# Reshaping a Minibinder Around an MPN Domain's Helical Groove

F74 was the most distinctive residue of this site: an aromatic side chain on a target helix, with the hydrophobic I78 and L116 close by and the positively charged R71 and K75 on either side. The target was a bacterial MPN domain-containing protein.

Target sequence: MYVCELTKRRYRGKRPKEIRGPDDIVAFVGPKLRKEQREHFLVLLLNARHEVLGKETVSIGSLNASLVHPREVFKPAIVASAASVVLVHNHPSGDPEPSEEDLTLTKRLVEAGELLGVQVLDHVIVAGRGVVSLRSRQQL

The binder was an 87-residue minibinder that met this surface with two helices and the long, acidic loop between them.

Starting binder sequence: VEEFIELFRKVMAKRRAAAAAAEEEEDYYDDDDDDDDDDDYYEYRDGESDRILIQALEFLIYLLNGESPEEQERRLLDLLEELERRL

In the starting model, the binder's helix 2 laid L57 against F74, K75, I78 and L116, with L53, I54, L60, I61 and L64 extending the greasy contact. Helix 1 added I5, F8 and M12, while its R9, R15 and R16 hydrogen-bonded to the target's backbone. The loop faced a strongly basic target segment, K8 to R15. Nothing described here was ever made or tested in a laboratory; structures and binding outcomes alike were computed.

Each mutant below was compared with the baseline, meaning the best design up to that point.

## 1. L57→Y and E58→F

Both changes fell on the binder's helix 2. L57 nestled among the target's F74, K75, I78 and L116, and its neighbor E58 formed a salt bridge with R71. Set against the baseline, the double mutant was predicted to be the inferior binder, so the baseline stayed as it was. The model could not place the altered complex with confidence, so no new contacts could be read. One possible reason is that E58→F gave up a negative charge that had faced a positive one.

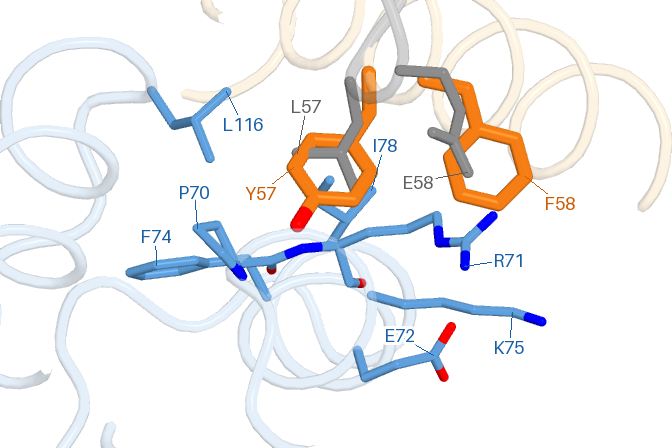
Close-up of L57→Y and E58→F near target residues R71, F74, K75, I78 and L116, with the old side chains in gray, the new ones in orange and the target in blue. Here and below, any dashes link polar atoms that lie close in one sampled model; some don't hold up in repeat predictions, and the text doesn't count them.

## 2. M12→Q and R15→H

These changes sat on helix 1. M12 rested against the target's I78, while the side chain of R15 hydrogen-bonded to the backbone of I78 and to S81. Due to M12→Q and R15→H, the interaction was predicted to be undermined, and the baseline was kept. Again the pose was too uncertain to show what replaced the old contacts. Q12 would have set a polar group against hydrophobic I78, which may have contributed, but the two changes were not separated.

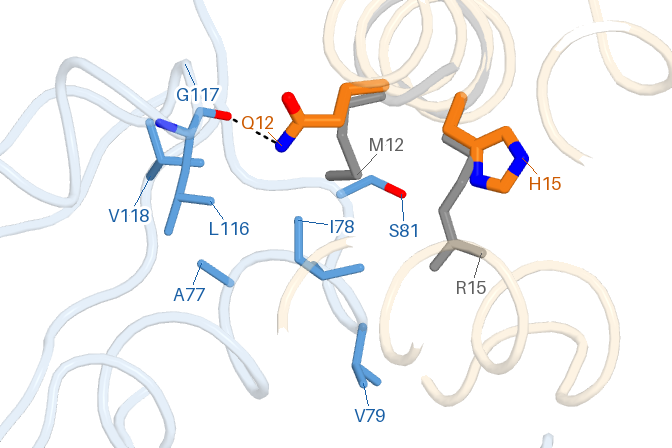
Close-up of M12→Q and R15→H near target residues I78, V79, S81 and L116.

## 3. R15→A, Y28→H and Y44→F

R15, on helix 1, held its hydrogen bonds to I78 and S81. In the loop, Y28 lay against the target's K14, R15 and P16, and Y44 skimmed a patch from V3 to L6 along with V79. Taken together, the three changes seemed to do nothing for predicted binding, so the baseline did not move. The binder shifted in the model. A15 only grazed S81, H28 lost its target contacts, and E26 came away from R10, yet F44 settled against L6, T7 and K8. The new packing may have offset the losses.

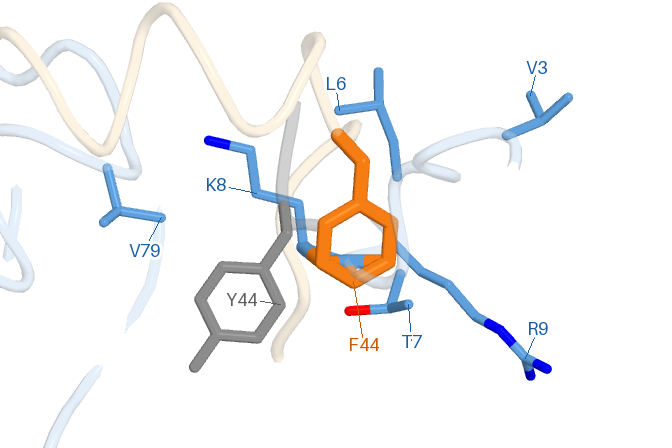
Close-up of Y44→F near target residues L6, T7, K8 and V79.

## 4. E43→G and L57→Y

E43, in the loop, made only slight contact with the target's T7, K8 and V79. L57 still filled its place beside F74, K75, I78 and L116. With E43→G and L57→Y introduced, the predicted verdict was impairment, and the baseline was retained. No trustworthy pose emerged. L57→Y had now appeared in two weaker mutants with different partners, which cast suspicion on it without isolating it. A bulkier, more polar ring may have been hard to fit among those side chains.

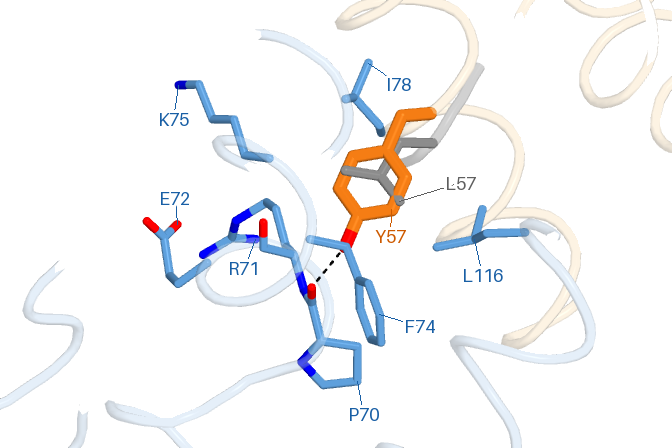
Close-up of L57→Y near target residues R71, F74, K75, I78 and L116.

## 5. D33→E and L57→M

D33, in the loop, had no steady contact with the target, whereas L57 had the helix 2 contacts already described. Set against the baseline, this mutant was predicted to be superior, and it became the new baseline. M57 kept K75, I78 and L116, traded F74 for R71, and stayed within the hydrophobic patch. E33 still touched nothing, so the likelier contributor was M57, whose long, flexible side chain could suit the uneven surface. Some neighboring contacts thinned out, including F8 with I78, so the gain was not simply a matter of more packing.

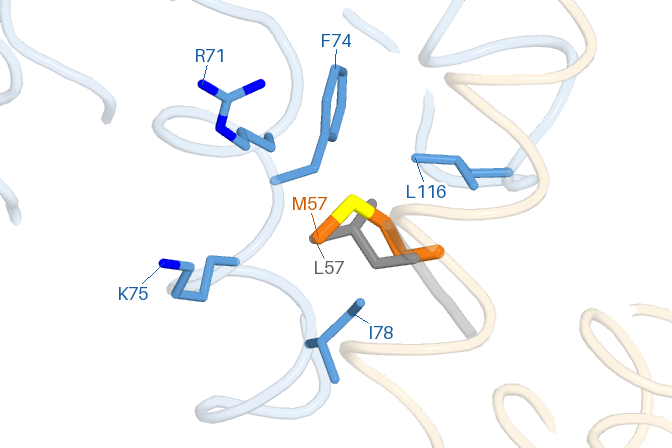
Close-up of L57→M near target residues R71, F74, K75, I78 and L116.

## 6. E26→A, D27→E, D39→E and E43→Y

All four changes lay in the loop. E26 formed a salt bridge with the target's R10; D27, D39 and E43 had no steady target contact. Due to this set of changes, the interaction was predicted to be reinforced, and the mutant became the new baseline. A26 lost the salt bridge, but E27 now brushed Y11, R12 and G13, and Y43 lightly met Y11. The binder also shifted, and R15 on helix 1 gained hydrogen bonds to the backbone of V79 and to S81. Those gains may have outweighed the lost charge pair, though no single change could be credited.

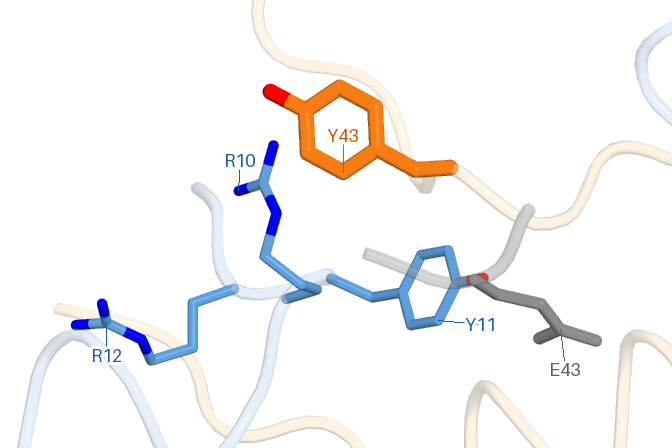
Close-up of E43→Y near target residues R10, Y11 and R12, with the old binder laid onto the new pose.

## 7. R15→K and A20→M

On helix 1, R15 hydrogen-bonded to the backbone of the target's I78 and V79 and to S81. A20, further along, made no steady target contact. The two changes seemed to do nothing to predicted binding, and the baseline was kept. K15 held on to I78 and S81 but lost V79, while M20 reached N47 and R49. Lysine preserved the positive charge, which may explain why the swap was tolerated.

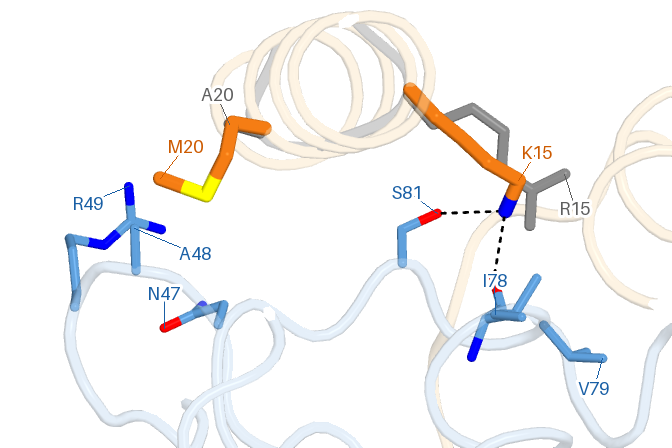
Close-up of R15→K and A20→M near target residues N47, R49, I78, V79 and S81.

## 8. I5→M, R16→N and Y28→M

On helix 1, I5 sat against the target's L115, and R16 lay over S81, A82 and A83 while hydrogen-bonding to the backbone of A82. In the loop, Y28 covered K14 and R15. With these three changes introduced, the predicted verdict was severe impairment, so the baseline stood. M5 kept L115, but N16 barely reached its old neighbors and M28 lost the target. As the binder shifted, K8 to R15 gained one contact, Y41 with Y11, while R15 of the binder lost its bonds to V79 and S81. The shorter, uncharged N16 probably held on less well, but it was not tested alone.

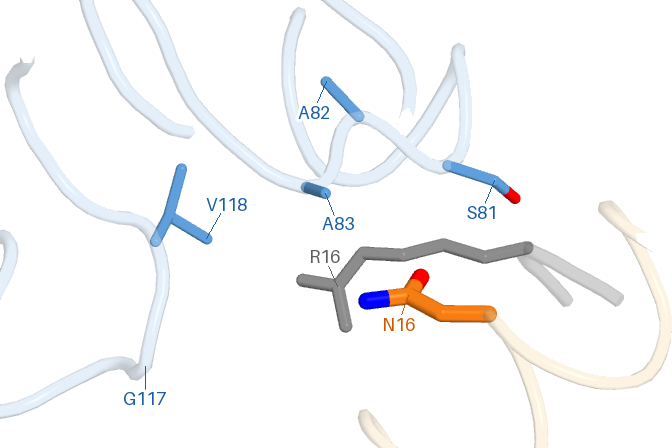
Close-up of R16→N near target residues S81, A82, A83 and G117.

## 9. I54→V and M57→L

Both positions were on helix 2. I54 touched the target's K75, and M57 spanned R71, K75, I78 and L116. Set against the baseline, the mutant was predicted to be inferior, and the baseline was unchanged. V54 still met K75, and L57 regained F74 while giving up R71. Y43 and E58 even picked up contacts, with L53 and R71 of the target. The contact pattern therefore did not explain the loss; slightly poorer filling by the smaller V54 was one possibility.

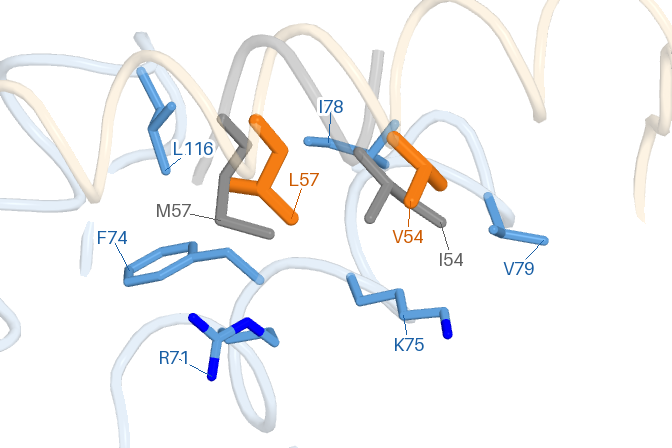
Close-up of M57→L and I54→V near target residues R71, F74, K75, I78 and L116.

## 10. R16→Y and M57→I

R16 on helix 1 covered the target's S81, A82 and A83 and hydrogen-bonded to the backbone of A82. M57 on helix 2 reached R71, K75, I78 and L116. Due to R16→Y and M57→I, the interaction was predicted to be badly undermined, and the baseline remained. Y16 reproduced the contacts of R16, but I57 kept only I78 and L116, and R15 lost its bond to V79 as the binder shifted. The shorter reach of I57 may have mattered, although the loss of positive charge at position 16 could not be ruled out.

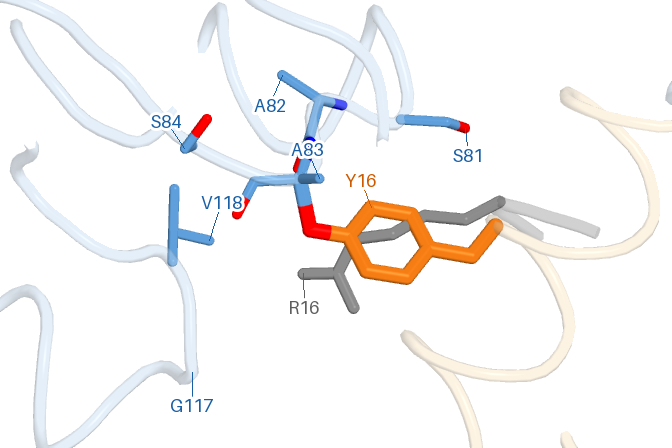
Close-up of R16→Y near target residues S81, A82, A83 and G117.

## 11. R15→K, A20→M and Y62→A

The first two changes repeated those of mutant 7, from the same baseline: R15 bonded to I78, V79 and S81, and A20 touched nothing steadily. Y62, on helix 2, also had no steady target contact. Together the three changes seemed to help predicted binding, and this mutant became the new baseline. K15 kept I78 and S81, M20 again met N47 and R49, and D40 in the loop gained a salt bridge with R12. Only Y62→A separated this mutant from mutant 7, so it probably made the difference, but A62 touched nothing and the contacts did not show how.

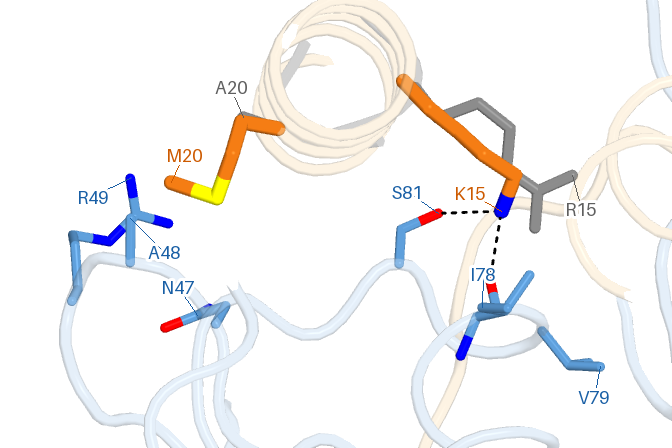
Close-up of R15→K and A20→M near target residues N47, R49, I78, V79 and S81.

## 12. E23→S and Y42→S

E23, on helix 1, sat close to the target's E51, a residue of like charge. Y42, in the loop, lightly touched R9, R10 and Y11. With E23→S and Y42→S introduced, the predicted verdict was no change, and the baseline was kept. Neither serine held a steady target contact, and D40 lost its salt bridge with R12 as the binder shifted. Relief from the repulsion near E51 may have balanced those losses.

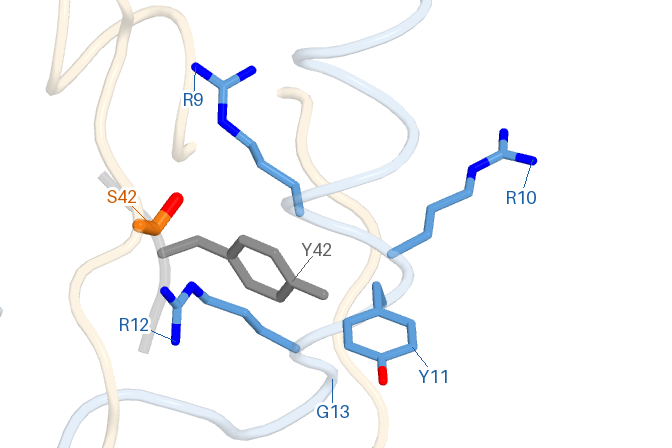
Close-up of Y42→S near target residues R9, R10, Y11 and R12.

## 13. E23→D, D31→Q, D34→E and D40→T

E23 again sat near the target's E51. In the loop, D31 lay against K14, D34 grazed K14, and D40 paired with R12. Set against the baseline, the mutant was predicted to be indistinguishable, so nothing was carried forward. D23 formed a salt bridge with R49, and T40 turned to K8, but Q31 and E34 lost K14, and Y29 lost its backbone-to-backbone hydrogen bond with G13. The charge pair gained at R49 may have made up for the one lost at R12.

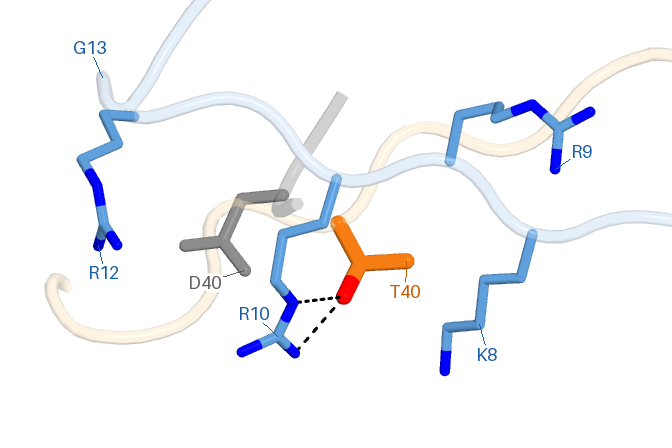
Close-up of D40→T near target residues K8, R10 and R12.

## 14. F8→Y, Y41→Q, I54→T and E58→Y

F8 on helix 1 touched the target's L116, and Y41 in the loop touched L53. On helix 2, I54 met K75 and I78, and E58 formed its salt bridge with R71. Due to these four changes, the interaction was predicted to be undermined, and the baseline stood. Y8 kept L116, Q41 added G54 to L53, and Y58 lay against R71 without the charge pair. T54 lost I78, as did the binder's own L53, and M57 lost F74. More polar T54 probably suited the greasy patch less well, but the blame could not be divided.

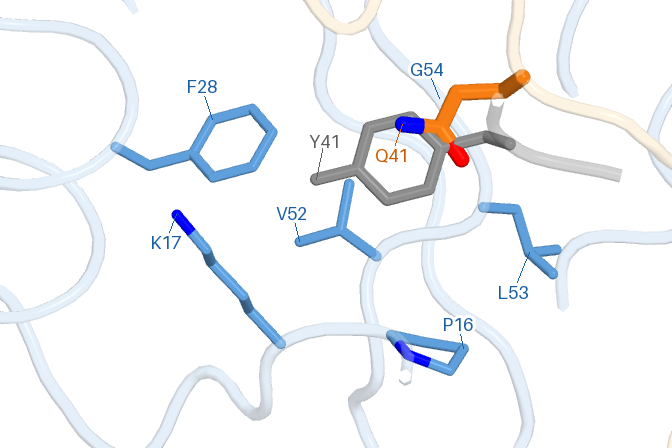
Close-up of Y41→Q near target residues F28, L53 and G54.

## 15. Y29→T and L53→F

Y29, in the loop, shared a backbone-to-backbone hydrogen bond with the target's G13. L53, on helix 2, rested on I78. The two changes seemed to hurt predicted binding, and the baseline was kept. T29 retained the backbone bond and F53 retained I78, but neighboring I54 lost its own contact with I78. The larger F53 may have crowded it out; otherwise the contacts offered little explanation.

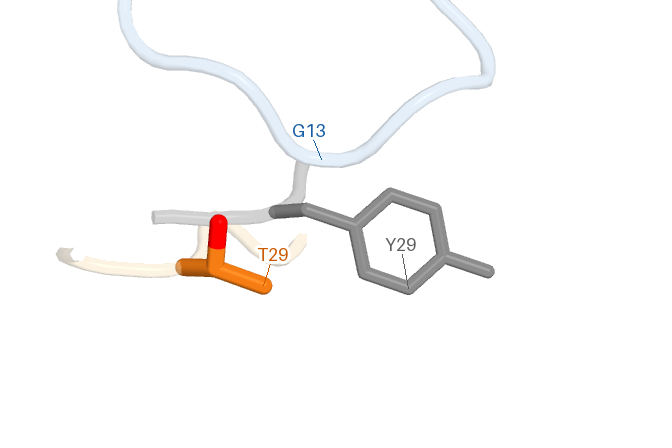
Close-up of Y29→T near target residue G13.

## 16. E58→A and N65→E

Both changes were on helix 2. E58 held its salt bridge with the target's R71, and N65 only skimmed H69 and R108. With E58→A and N65→E introduced, the predicted verdict was improvement, and the mutant became the new baseline. A58 barely met R71, but E65 formed a salt bridge with R108, and I61 gained A112. The loop gave up Y29's bond to G13 and D40's salt bridge with R12. Placing a negative charge beside R108 was the plausible benefit, though the two changes were never separated.

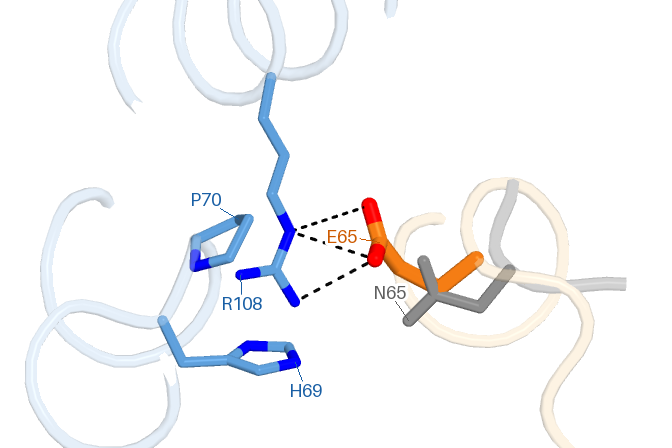
Close-up of N65→E near target residues H69 and R108.

## 17. R9→H, A18→R and D34→E

R9 on helix 1 hydrogen-bonded to the backbone of the target's E114 and L115. A18, on the same helix, grazed L6, and D34 in the loop had no steady contact. Set against the baseline, the mutant was predicted to be indistinguishable, so the baseline held. H9 kept the bond to L115, lost the one to E114 and nestled against G117; R18 and E34 touched nothing steadily. D30 gained a salt bridge with R15, while Y42 lost Y11 and I61 lost A112. Gains and losses appeared roughly balanced.

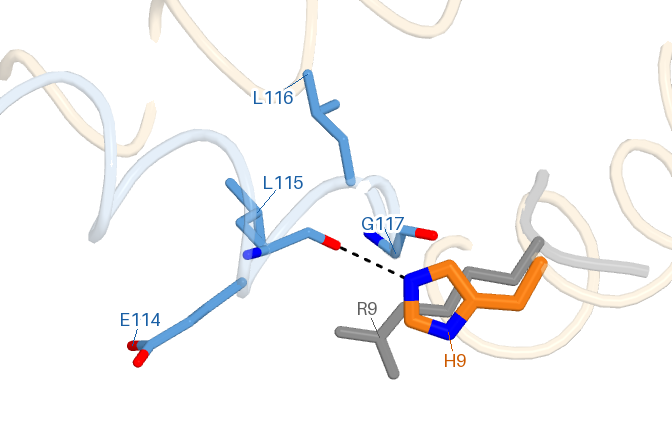
Close-up of R9→H near target residues E114, L115 and G117.

## 18. E23→L, E27→D, Y28→F and R45→Y

E23 on helix 1 hydrogen-bonded to the target's N47 but sat near E51. In the loop, E27 paired with R10, Y28 covered K14, R15 and P16, and R45 touched V79. Due to these four changes, the interaction was predicted to be undisturbed, and the baseline was kept. L23 moved to P16, D27 kept R10 and added backbone-to-backbone bonds with Y11 and G13, F28 kept its partners and added Y11, and Y45 still met V79. Y41 and I61 lost L53 and A112. F28 remained aromatic, which may be why its packing survived.

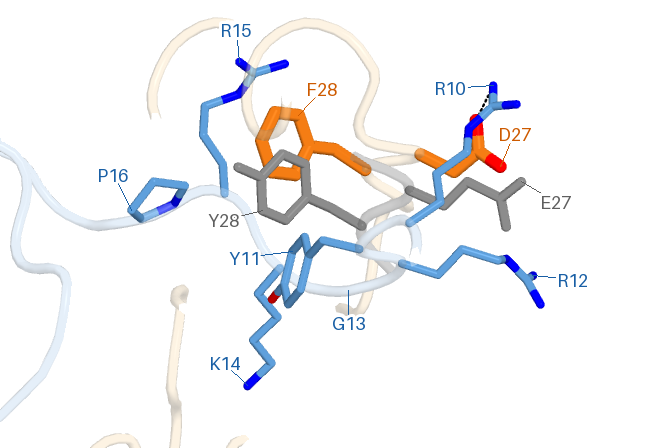
Close-up of Y28→F and E27→D near target residues R10, Y11, K14, R15 and P16.

## The best design

The overall best was mutant 16, predicted to bind far better than the starting design. It carried R15→K, A20→M, E26→A, D27→E, D33→E, D39→E, E43→Y, L57→M, E58→A, Y62→A and N65→E.

Final binder sequence: VEEFIELFRKVMAKKRAAAMAAEEEAEYYDDDEDDDDDEDYYYYRDGESDRILIQAMAFLIALLEGESPEEQERRLLDLLEELERRL

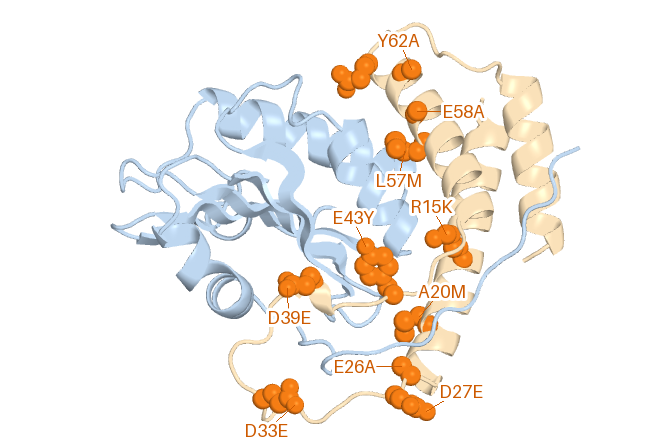
The whole final complex, with the target in pale blue, the binder in pale orange and the side chains that differ from the start shown as orange spheres.

## What this target wants from a binder

The predictions favored a hydrophobic helix 2 laid along the target's F74, I78, L115 and L116. Position 57 was its most telling point: methionine arrived in a gain, while tyrosine, leucine and isoleucine each appeared only in losing mutants, always with a partner. A long, flexible, nonpolar side chain looked best there. L53 and I54 were best left alone, since every mutant that altered them fared worse.

At the edges of that helix, charge and size mattered. An acid at position 65 could pair with R108. Alanine at 58 was compatible with a gain, whereas phenylalanine and tyrosine came only with losses.

On helix 1, the predictions favored arginine at 16, as both mutants that lost it fell far behind, though each carried other changes. Position 15 accepted lysine, and even alanine in one neutral mixture. M12 was best kept nonpolar beside I78. Position 23 was forgiving: serine, aspartate and leucine all came through without a predicted change.

In the loop, acidic residues suited the basic stretch from K8 to R15, but no single salt bridge looked essential, since those of E26 and D40 were lost in designs that improved. An aromatic residue at 28 kept its packing against K14, R15 and P16; histidine and methionine did not.

The things to avoid, then, were polar or bulky replacements in the helix 2 core and loss of the positive charge at 16. Contact counting alone was a poor guide, because some mutants kept their contacts and still fell behind.